# Recognition of a bacterial DUF1642 protein by a helical minibinder

The target was a bacterial protein containing DUF1642, a domain of unknown function, and the sequence used may represent only one domain of it. Its binding site spanned helices and loops, mixing exposed aromatic rings with basic and acidic side chains.

Target sequence: MKYYRVHTDEIAWLTKQPRGIFTAVWKLIEAGVTTEEETAEYWRNRRYFEEALPLPPYYEAGNPDGAVTWFKDTEKGNDIWRQMTFYRAMGAKYGVAFFISECDEIPGEVIYEDDFQIAVKGQKPDVRITTKPLEE

Starting binder, a three-helix design of 77 residues: MSEQEQFMLEAMSELGGIHGLTPEELKRFEAEMEPKIEAIIEEGKRLYGADNLEEQFKFLSRVVMKNLKAFKKRLAQ

Folding the sequences together gives this model.
Amino acid sequence: MKYYRVHTDEIAWLTKQPRGIFTAVWKLIEAGVTTEEETAEYWRNRRYFEEALPLPPYYEAGNPDGAVTWFKDTEKGNDIWRQMTFYRAMGAKYGVAFFISECDEIPGEVIYEDDFQIAVKGQKPDVRITTKPLEE
Amino acid sequence: MSEQEQFMLEAMSELGGIHGLTPEELKRFEAEMEPKIEAIIEEGKRLYGADNLEEQFKFLSRVVMKNLKAFKKRLAQ
């Protein structure tokens, strides 16, 4: 199965991995740089994802293992990709470059899985990960 | 933005903002955390060393999540 992440080139301190697109856009909202309309749209999209995705239990502990989410290249996982349109537009407007990373194998220790995603701790050295700029 | 606000922003960003709060509840939570942030940062420096920013940040993130859980419990009561 193929897995993918959409992320920035900035390494997050907690995970030691490139920061994901959802967190990157949240930083713009929390920094107060977005318009009222963009902030309202952010909260509409956030409600969508909160309804569509289960809340992974490791988040309640503050993600002590530094796990990151990889989406499944399936119909369910790709529904999430289609809903990222707002987030990609925010990156383009505010100068946040996004990348997509892909792999054909599970890239580390799975600590959580649902129909949309896996949460992975660490990185297996023999799994090839390809990364390229996200085209728009 | 102050240094304290930047450190708090990074902590909230790393937790993915998956907190289940309304915008108004989030403002209240952030207001409750604001006076605590400096003390939490200083405790992290004491525990892990002033030049170990990664462990200080992990500590801050754990404390923020503990406070978020307590805040959510107060909302439900």

Residues below belong to the binder unless marked as the target's. In the starting model, helix 1 lay across the site, with Glu10 forming salt bridges to target Arg19 and Lys27, and Glu14 to target Arg19. Helix 2 rested against target Trp26 and Trp43, while helix 3 reached from target Trp13 to target Glu60 and Gly62.

A script chose the mutations, and each mutant was compared with the baseline, the best design up to that point. All structures were computed, and all outcomes were judged from their modelled interfaces rather than measured.

## The rim of the interface

The mutation p.Arg28Gln, in helix 2, was predicted to be neutral. Neither arginine nor glutamine kept up any contact with the target, which suggested that the charge mattered little here. The distant Phe7 lost its packing against target Trp13 without evident cost, and the starting design remained the baseline.

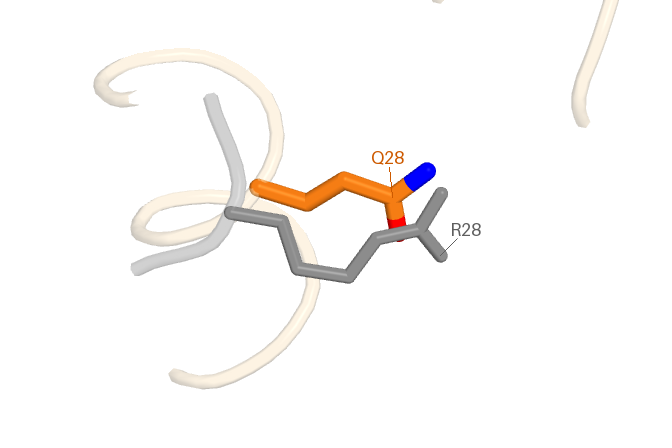
The site of p.Arg28Gln, with the old side chain gray and the new one orange; target residues, blue in the close-ups, were too distant to be drawn. Each close-up shows one of several predicted models, with close polar atoms joined by dashes; the discussion ignores those that don't recur across predictions.

With p.Gly20Lys, in the loop after helix 1, the modelled interface deteriorated. Glycine had only grazed target Glu50, and although a lysine might have paired with that acid, the mutant could not be placed reliably on the target. The loop may have depended on glycine's small size or backbone freedom, and Gly20 was kept.

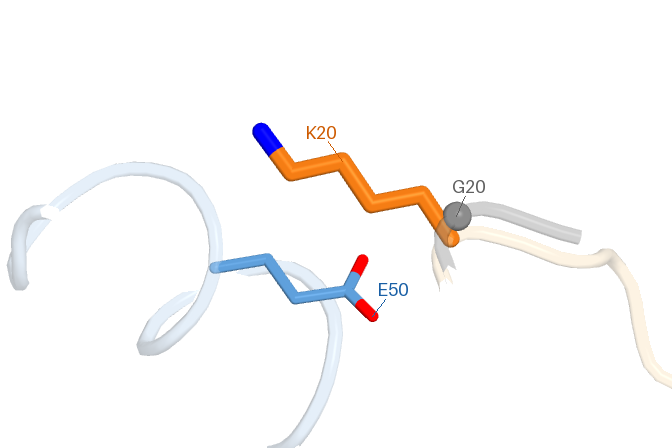
The mutation p.Gly20Lys beside target Glu50.

Predicted affinity held steady after p.Leu53Val in helix 3. Valine leaned against target Trp13, whereas leucine had made no lasting contact. The added packing brought no clear advantage and was not carried forward.

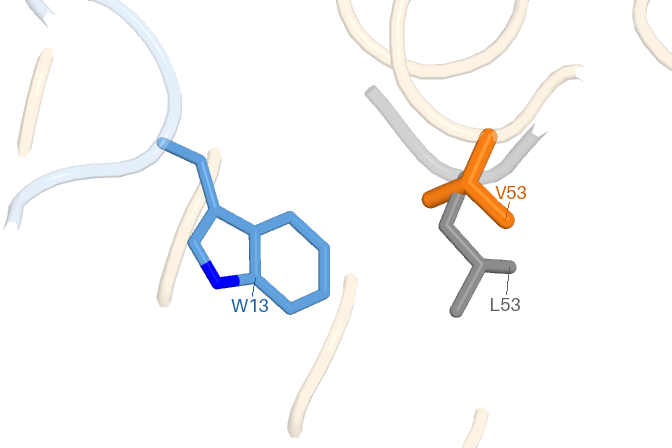
The mutation p.Leu53Val with target Trp13.

## The target's basic patch and Gly62 loop

The mutant p.Glu10Leu + p.Met65Glu underperformed in silico and was dropped. It gave no dependable binding geometry, so only the old contacts could be interpreted. Leucine could not reproduce the salt bridges of Glu10 to target Arg19 and Lys27, and Glu65 put an acid where methionine had lain against target Glu60 and Gly62. Either change could have been responsible.

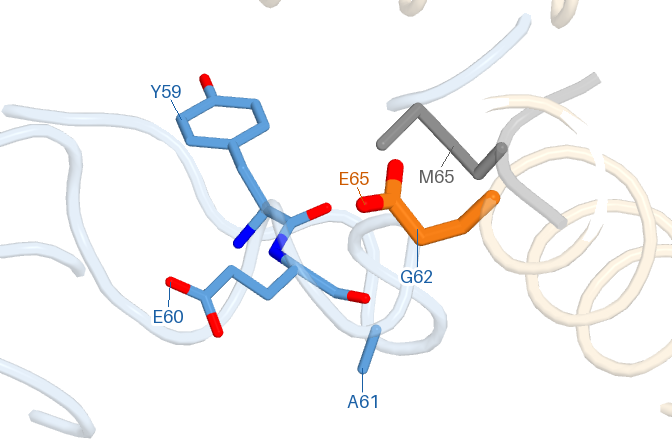
The mutation p.Met65Glu near target Tyr59, Glu60, Ala61 and Gly62.

The combination p.Gly16Ala + p.Met65Pro was predicted to stabilize the complex greatly, and it became the baseline. In helix 1, Ala16 brushed target Trp26, where glycine had had no regular partner. In helix 3, Pro65 sat against target Ala61 and Gly62 instead of target Glu60 and Gly62.

Helix 1 also engaged differently. Ser13 gained hydrogen bonds to target Lys27 and, through its backbone, to target Trp26; Gln6 met target Trp13; and Glu10 no longer lay near the like charge of target Glu10. Packing of Leu9 on target Glu30 and of Pro23 on target Trp43 was lost. Alanine favors a helix more than glycine does and may have steadied this segment, but neither mutation was tested alone.

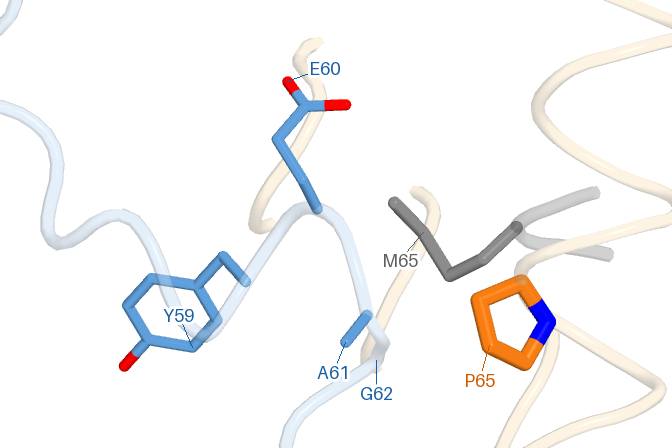
The mutation p.Met65Pro alongside the target segment from Tyr59 to Gly62.

Predicted affinity rose with p.Glu10Asp in helix 1, and this mutation was also carried forward. Aspartate preserved the salt bridges to target Arg19 and Lys27 and the packing against target Trp13, while adding a hydrogen bond to the backbone of that tryptophan. Glu3 now reached target Trp13, and Glu14 reached target Thr23. Being one methylene shorter, the acid probably allowed a closer fit without giving up its charge pairing.

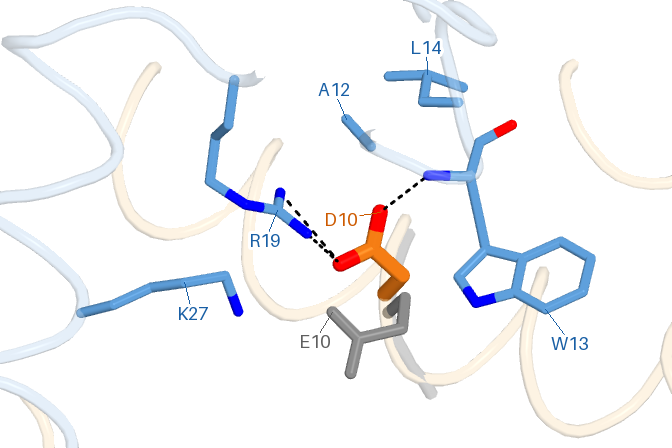
The mutation p.Glu10Asp among target Ala12, Trp13, Leu14, Arg19 and Lys27.

The mutant p.Leu15Phe + p.His19Leu, altered near the end of helix 1, performed on a par with the baseline in silico and was not adopted. Phenylalanine touched target Leu14 and Gly62, as leucine had. Leu19 gave up histidine's packing and hydrogen bond with target Tyr59 and only skimmed target Arg46. Helix 3 traded some contacts for others, including a new hydrogen bond from Lys69 to the backbone of target Glu60, so gains and losses may have cancelled.

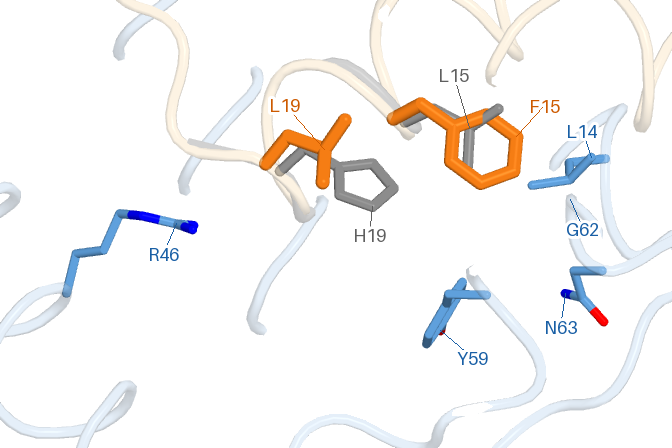
The mutations p.Leu15Phe + p.His19Leu with target Leu14, Arg46, Tyr59, Gly62 and Asn63.

## Helices 1 and 2 around target Trp13 and Trp26

The charge reversal p.Glu38Lys in helix 2 left the modelled interface essentially unchanged. Neither side chain engaged the target, which probably explained the indifference, and the baseline kept its glutamate.

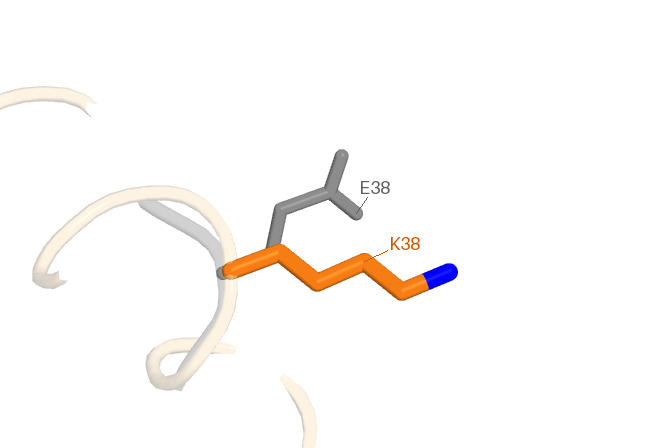
The site of p.Glu38Lys, with no target residue near enough to be shown.

The pair p.Asp10Met + p.Leu21Ile was predicted to be strongly deleterious and was discarded. Methionine still lay against target Trp13 but lost the hydrogen bond to its backbone and the salt bridges to target Arg19 and Lys27. Glu14 picked up a hydrogen bond to that backbone, evidently without compensating. Because loop residue 21 had only glancing contact with target Trp26 and Trp43 in either form, the missing carboxylate was the likelier cause.

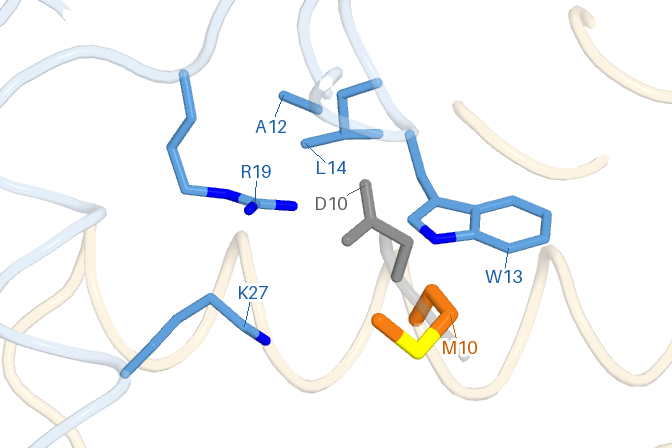
The mutation p.Asp10Met facing target Trp13, Arg19 and Lys27.

After p.Ser13Glu in helix 1, predicted affinity fell sharply, so serine stayed. It had made hydrogen bonds to target Lys27 and Glu30, and through its backbone to target Trp26. Glutamate formed a salt bridge with target Lys27 but also pressed against target Trp26 and the like-charged target Glu30, while Glu3, Gln6 and Phe7 each lost packing. A small hydroxyl that can both donate and accept hydrogen bonds apparently suited these oppositely charged neighbors better than a longer acid did.

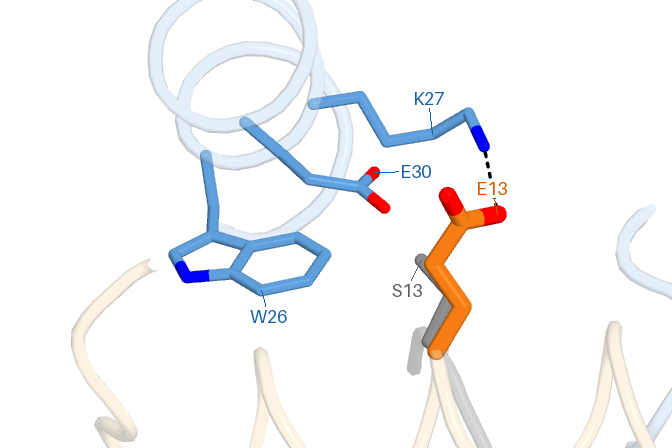
The mutation p.Ser13Glu next to target Trp26, Lys27 and Glu30.

The mutant p.Asp10Trp + p.Glu30His underperformed by a wide margin in silico and was set aside. Tryptophan spread over target Ala12, Trp13 and Leu14 but made none of aspartate's polar interactions, and Glu14 and Leu15 lost touch with target Leu14. In helix 2, histidine removed a like-charge approach to target Glu30 and found no partner of its own. Broader packing at position 10 seemed a poor exchange for charge pairing.

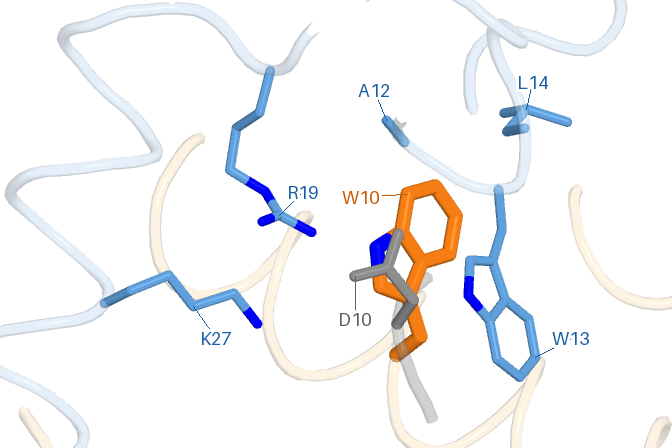
The mutation p.Asp10Trp with target Ala12, Trp13, Leu14, Arg19 and Lys27.

Together, p.Phe7Ile + p.Ser13Leu were predicted to destabilize the complex severely, and neither was retained. The mutant's position on the target was too uncertain to assign new contacts. It lacked both the ring that had covered target Trp13 and Leu14 and the hydroxyl that had linked target Lys27 and Glu30, so the cost could not be divided between them.

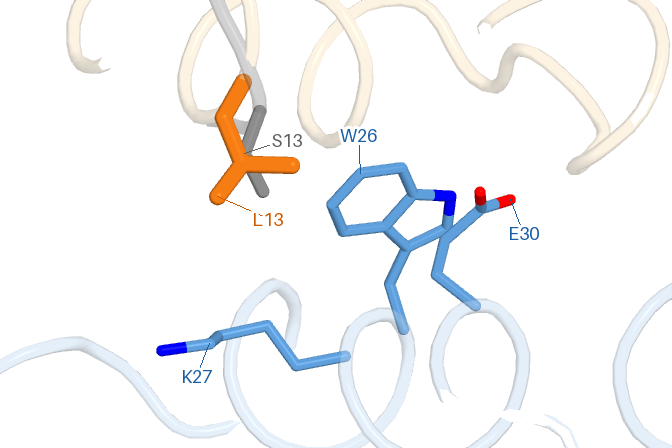
The mutation p.Ser13Leu beside target Trp26, Lys27 and Glu30.

With p.Glu3Phe + p.Leu26Tyr, the modelled interface deteriorated markedly, leaving the baseline in place. Local contacts did not explain this: Phe3 in helix 1 met target Trp13 as glutamate had, and Tyr26 in helix 2 kept leucine's contact with target Glu30 while adding target Trp26. Elsewhere, Ile18, His19 and Pro23 lost their packing against target Leu55, Tyr59 and Trp26, respectively. One or both larger rings may have shifted the binder on the site.

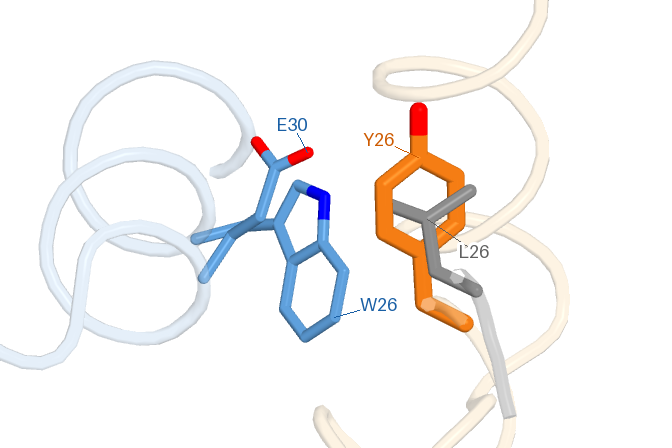
The mutation p.Leu26Tyr against target Trp26 and Glu30.

## Helix 3 and the loop after helix 1

The mutant p.Glu54Lys + p.Pro65Met outperformed the baseline in silico and replaced it. Residue 54 had no persistent target contact before or after, and the restored Met65 touched target Ala61 and Gly62 just as proline had. The differences lay elsewhere: Lys58 formed a salt bridge with target Asp65 and took over from Ser61 against target Pro64, while Leu15 reached target Tyr59.

Removing a proline may have regularized helix 3, or the added positive charge may have suited the target's acidic residues. The result also hinted that the earlier gain had owed more to Ala16 than to Pro65, although no mutant isolated these effects.

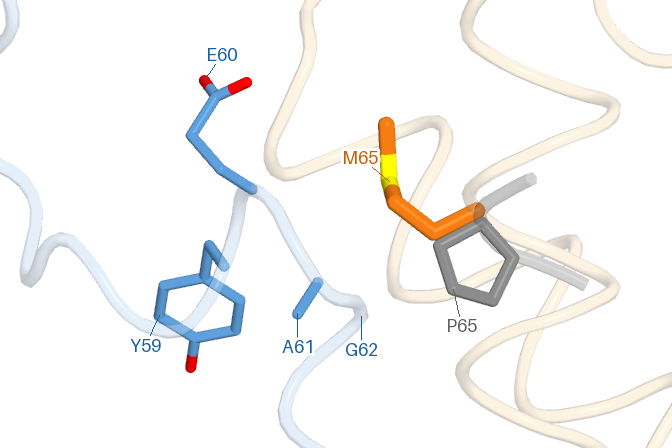
The mutation p.Pro65Met with target Tyr59, Glu60, Ala61 and Gly62.

Predicted affinity fell with p.Gly20Tyr + p.Met65Thr, which was not kept. Tyrosine lay against target Arg46 and Glu50, where glycine had scarcely reached target Trp43 and Arg46. Threonine retained methionine's partners and added a hydrogen bond to the backbone of target Gly62, and Gln6 gained one to target Trp13. Only the lost packing of His19 against target Tyr59 pointed toward a cost, so the contacts explained little. As with lysine, replacing Gly20 may have strained the loop.

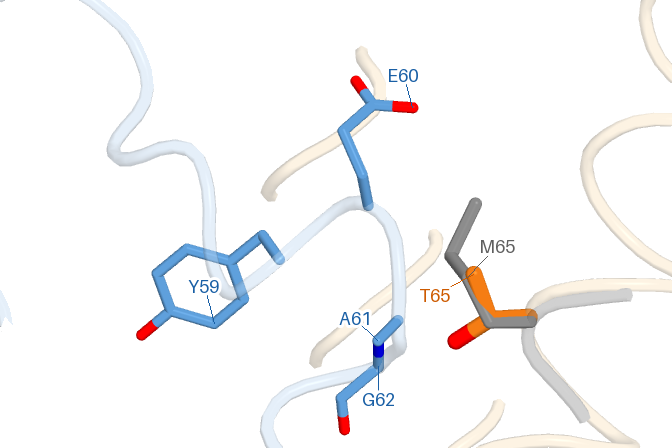
The mutation p.Met65Thr along target residues Tyr59 to Gly62.

## Charged and aromatic partners of helices 1 and 2

The mutation p.Glu30Lys in helix 2 was predicted to be neutral and did not enter the baseline. It turned the like-charge approach to target Glu30 into a salt bridge, so the contacts alone would have suggested a gain. Ion pairs exposed to water often contribute little, which may have been the case here.

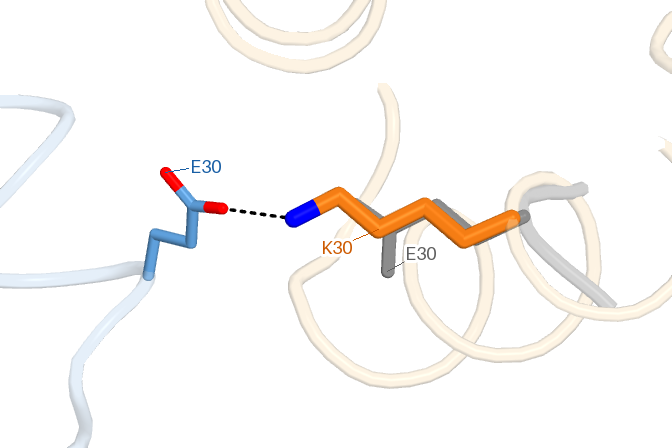
The binder mutation p.Glu30Lys opposite target Glu30.

In helix 1, p.Glu14Met was predicted to be highly deleterious, and glutamate was retained. Glu14 had rested against target Leu14 and Thr23 while pairing with target Arg19; with methionine, no trustworthy bound arrangement emerged. Since methionine offers similar length without charge, this single change pointed to the carboxylate as the important feature.

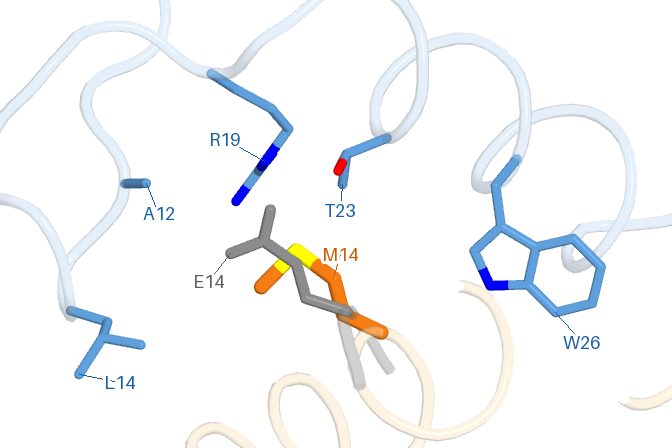
The mutation p.Glu14Met among target Ala12, Leu14, Arg19, Thr23 and Trp26.

The mutant p.Phe7Ile + p.Thr22Ile underperformed substantially in silico and was rejected. Ile7 reached target Trp13 but, unlike phenylalanine, not target Leu14, while loop residue 22 met target Trp43 in either form. Leu15 also lost target Leu14 and Tyr59, and Ile18 lost target Leu55. Both mutants carrying Ile7 fared very poorly, suggesting that the aromatic ring helped seat helix 1, though each contained another mutation.

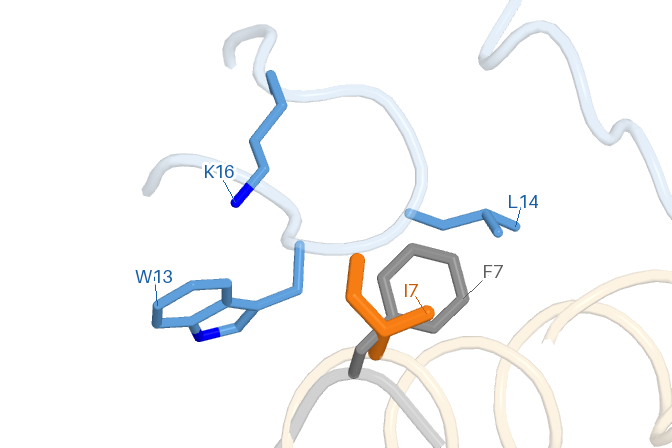
The mutation p.Phe7Ile near target Trp13, Leu14 and Lys16.

## The interface as a whole

The best design overall was p.Glu10Asp + p.Gly16Ala + p.Glu54Lys relative to the start, position 65 having returned to methionine. It far outperformed the starting binder in silico, and its interface was predicted with confidence.

Final binder sequence: MSEQEQFMLDAMSELAGIHGLTPEELKRFEAEMEPKIEAIIEEGKRLYGADNLKEQFKFLSRVVMKNLKAFKKRLAQ

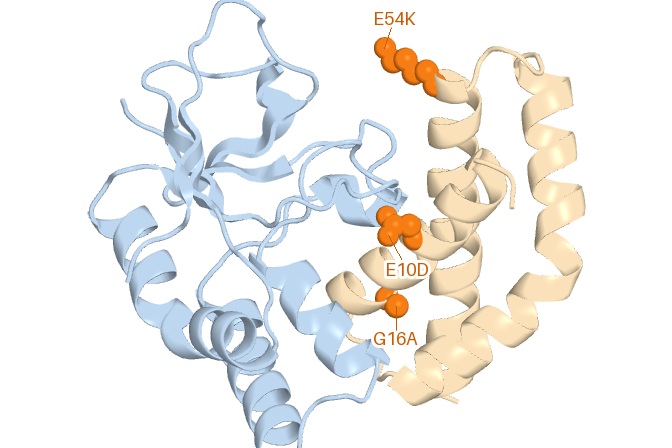
The whole final complex, with the target pale blue, the binder pale orange and the side chains that differ from the start as orange spheres.

The predictions favored a binder anchored by polar side chains on helix 1. Position 10 called for an acid facing target Arg19 and Lys27, preferably aspartate, which in the final model paired with target Arg19 and hydrogen-bonded to the backbone of target Trp13 and Leu14. Glutamate was favored at position 14, also against target Arg19, and serine at position 13, between target Lys27 and Glu30.

With less direct support, the models favored phenylalanine at position 7 over target Trp13 and Leu14, and alanine at position 16. Nonpolar Leu15 and Ile18 covered target Tyr59, while helix 3 supplied Met65 against target Ala61 and Gly62, and Lys58 and Lys69 to pair with target Asp65 and Glu60.

The predictions argued against hydrophobic replacements for the acids at positions 10 and 14, larger residues at position 13, replacement of Gly20, and aromatic rings added together at positions 3 and 26. The substitutions tried singly at positions 28, 30, 38 and 53 made little computed difference, even when they added a contact.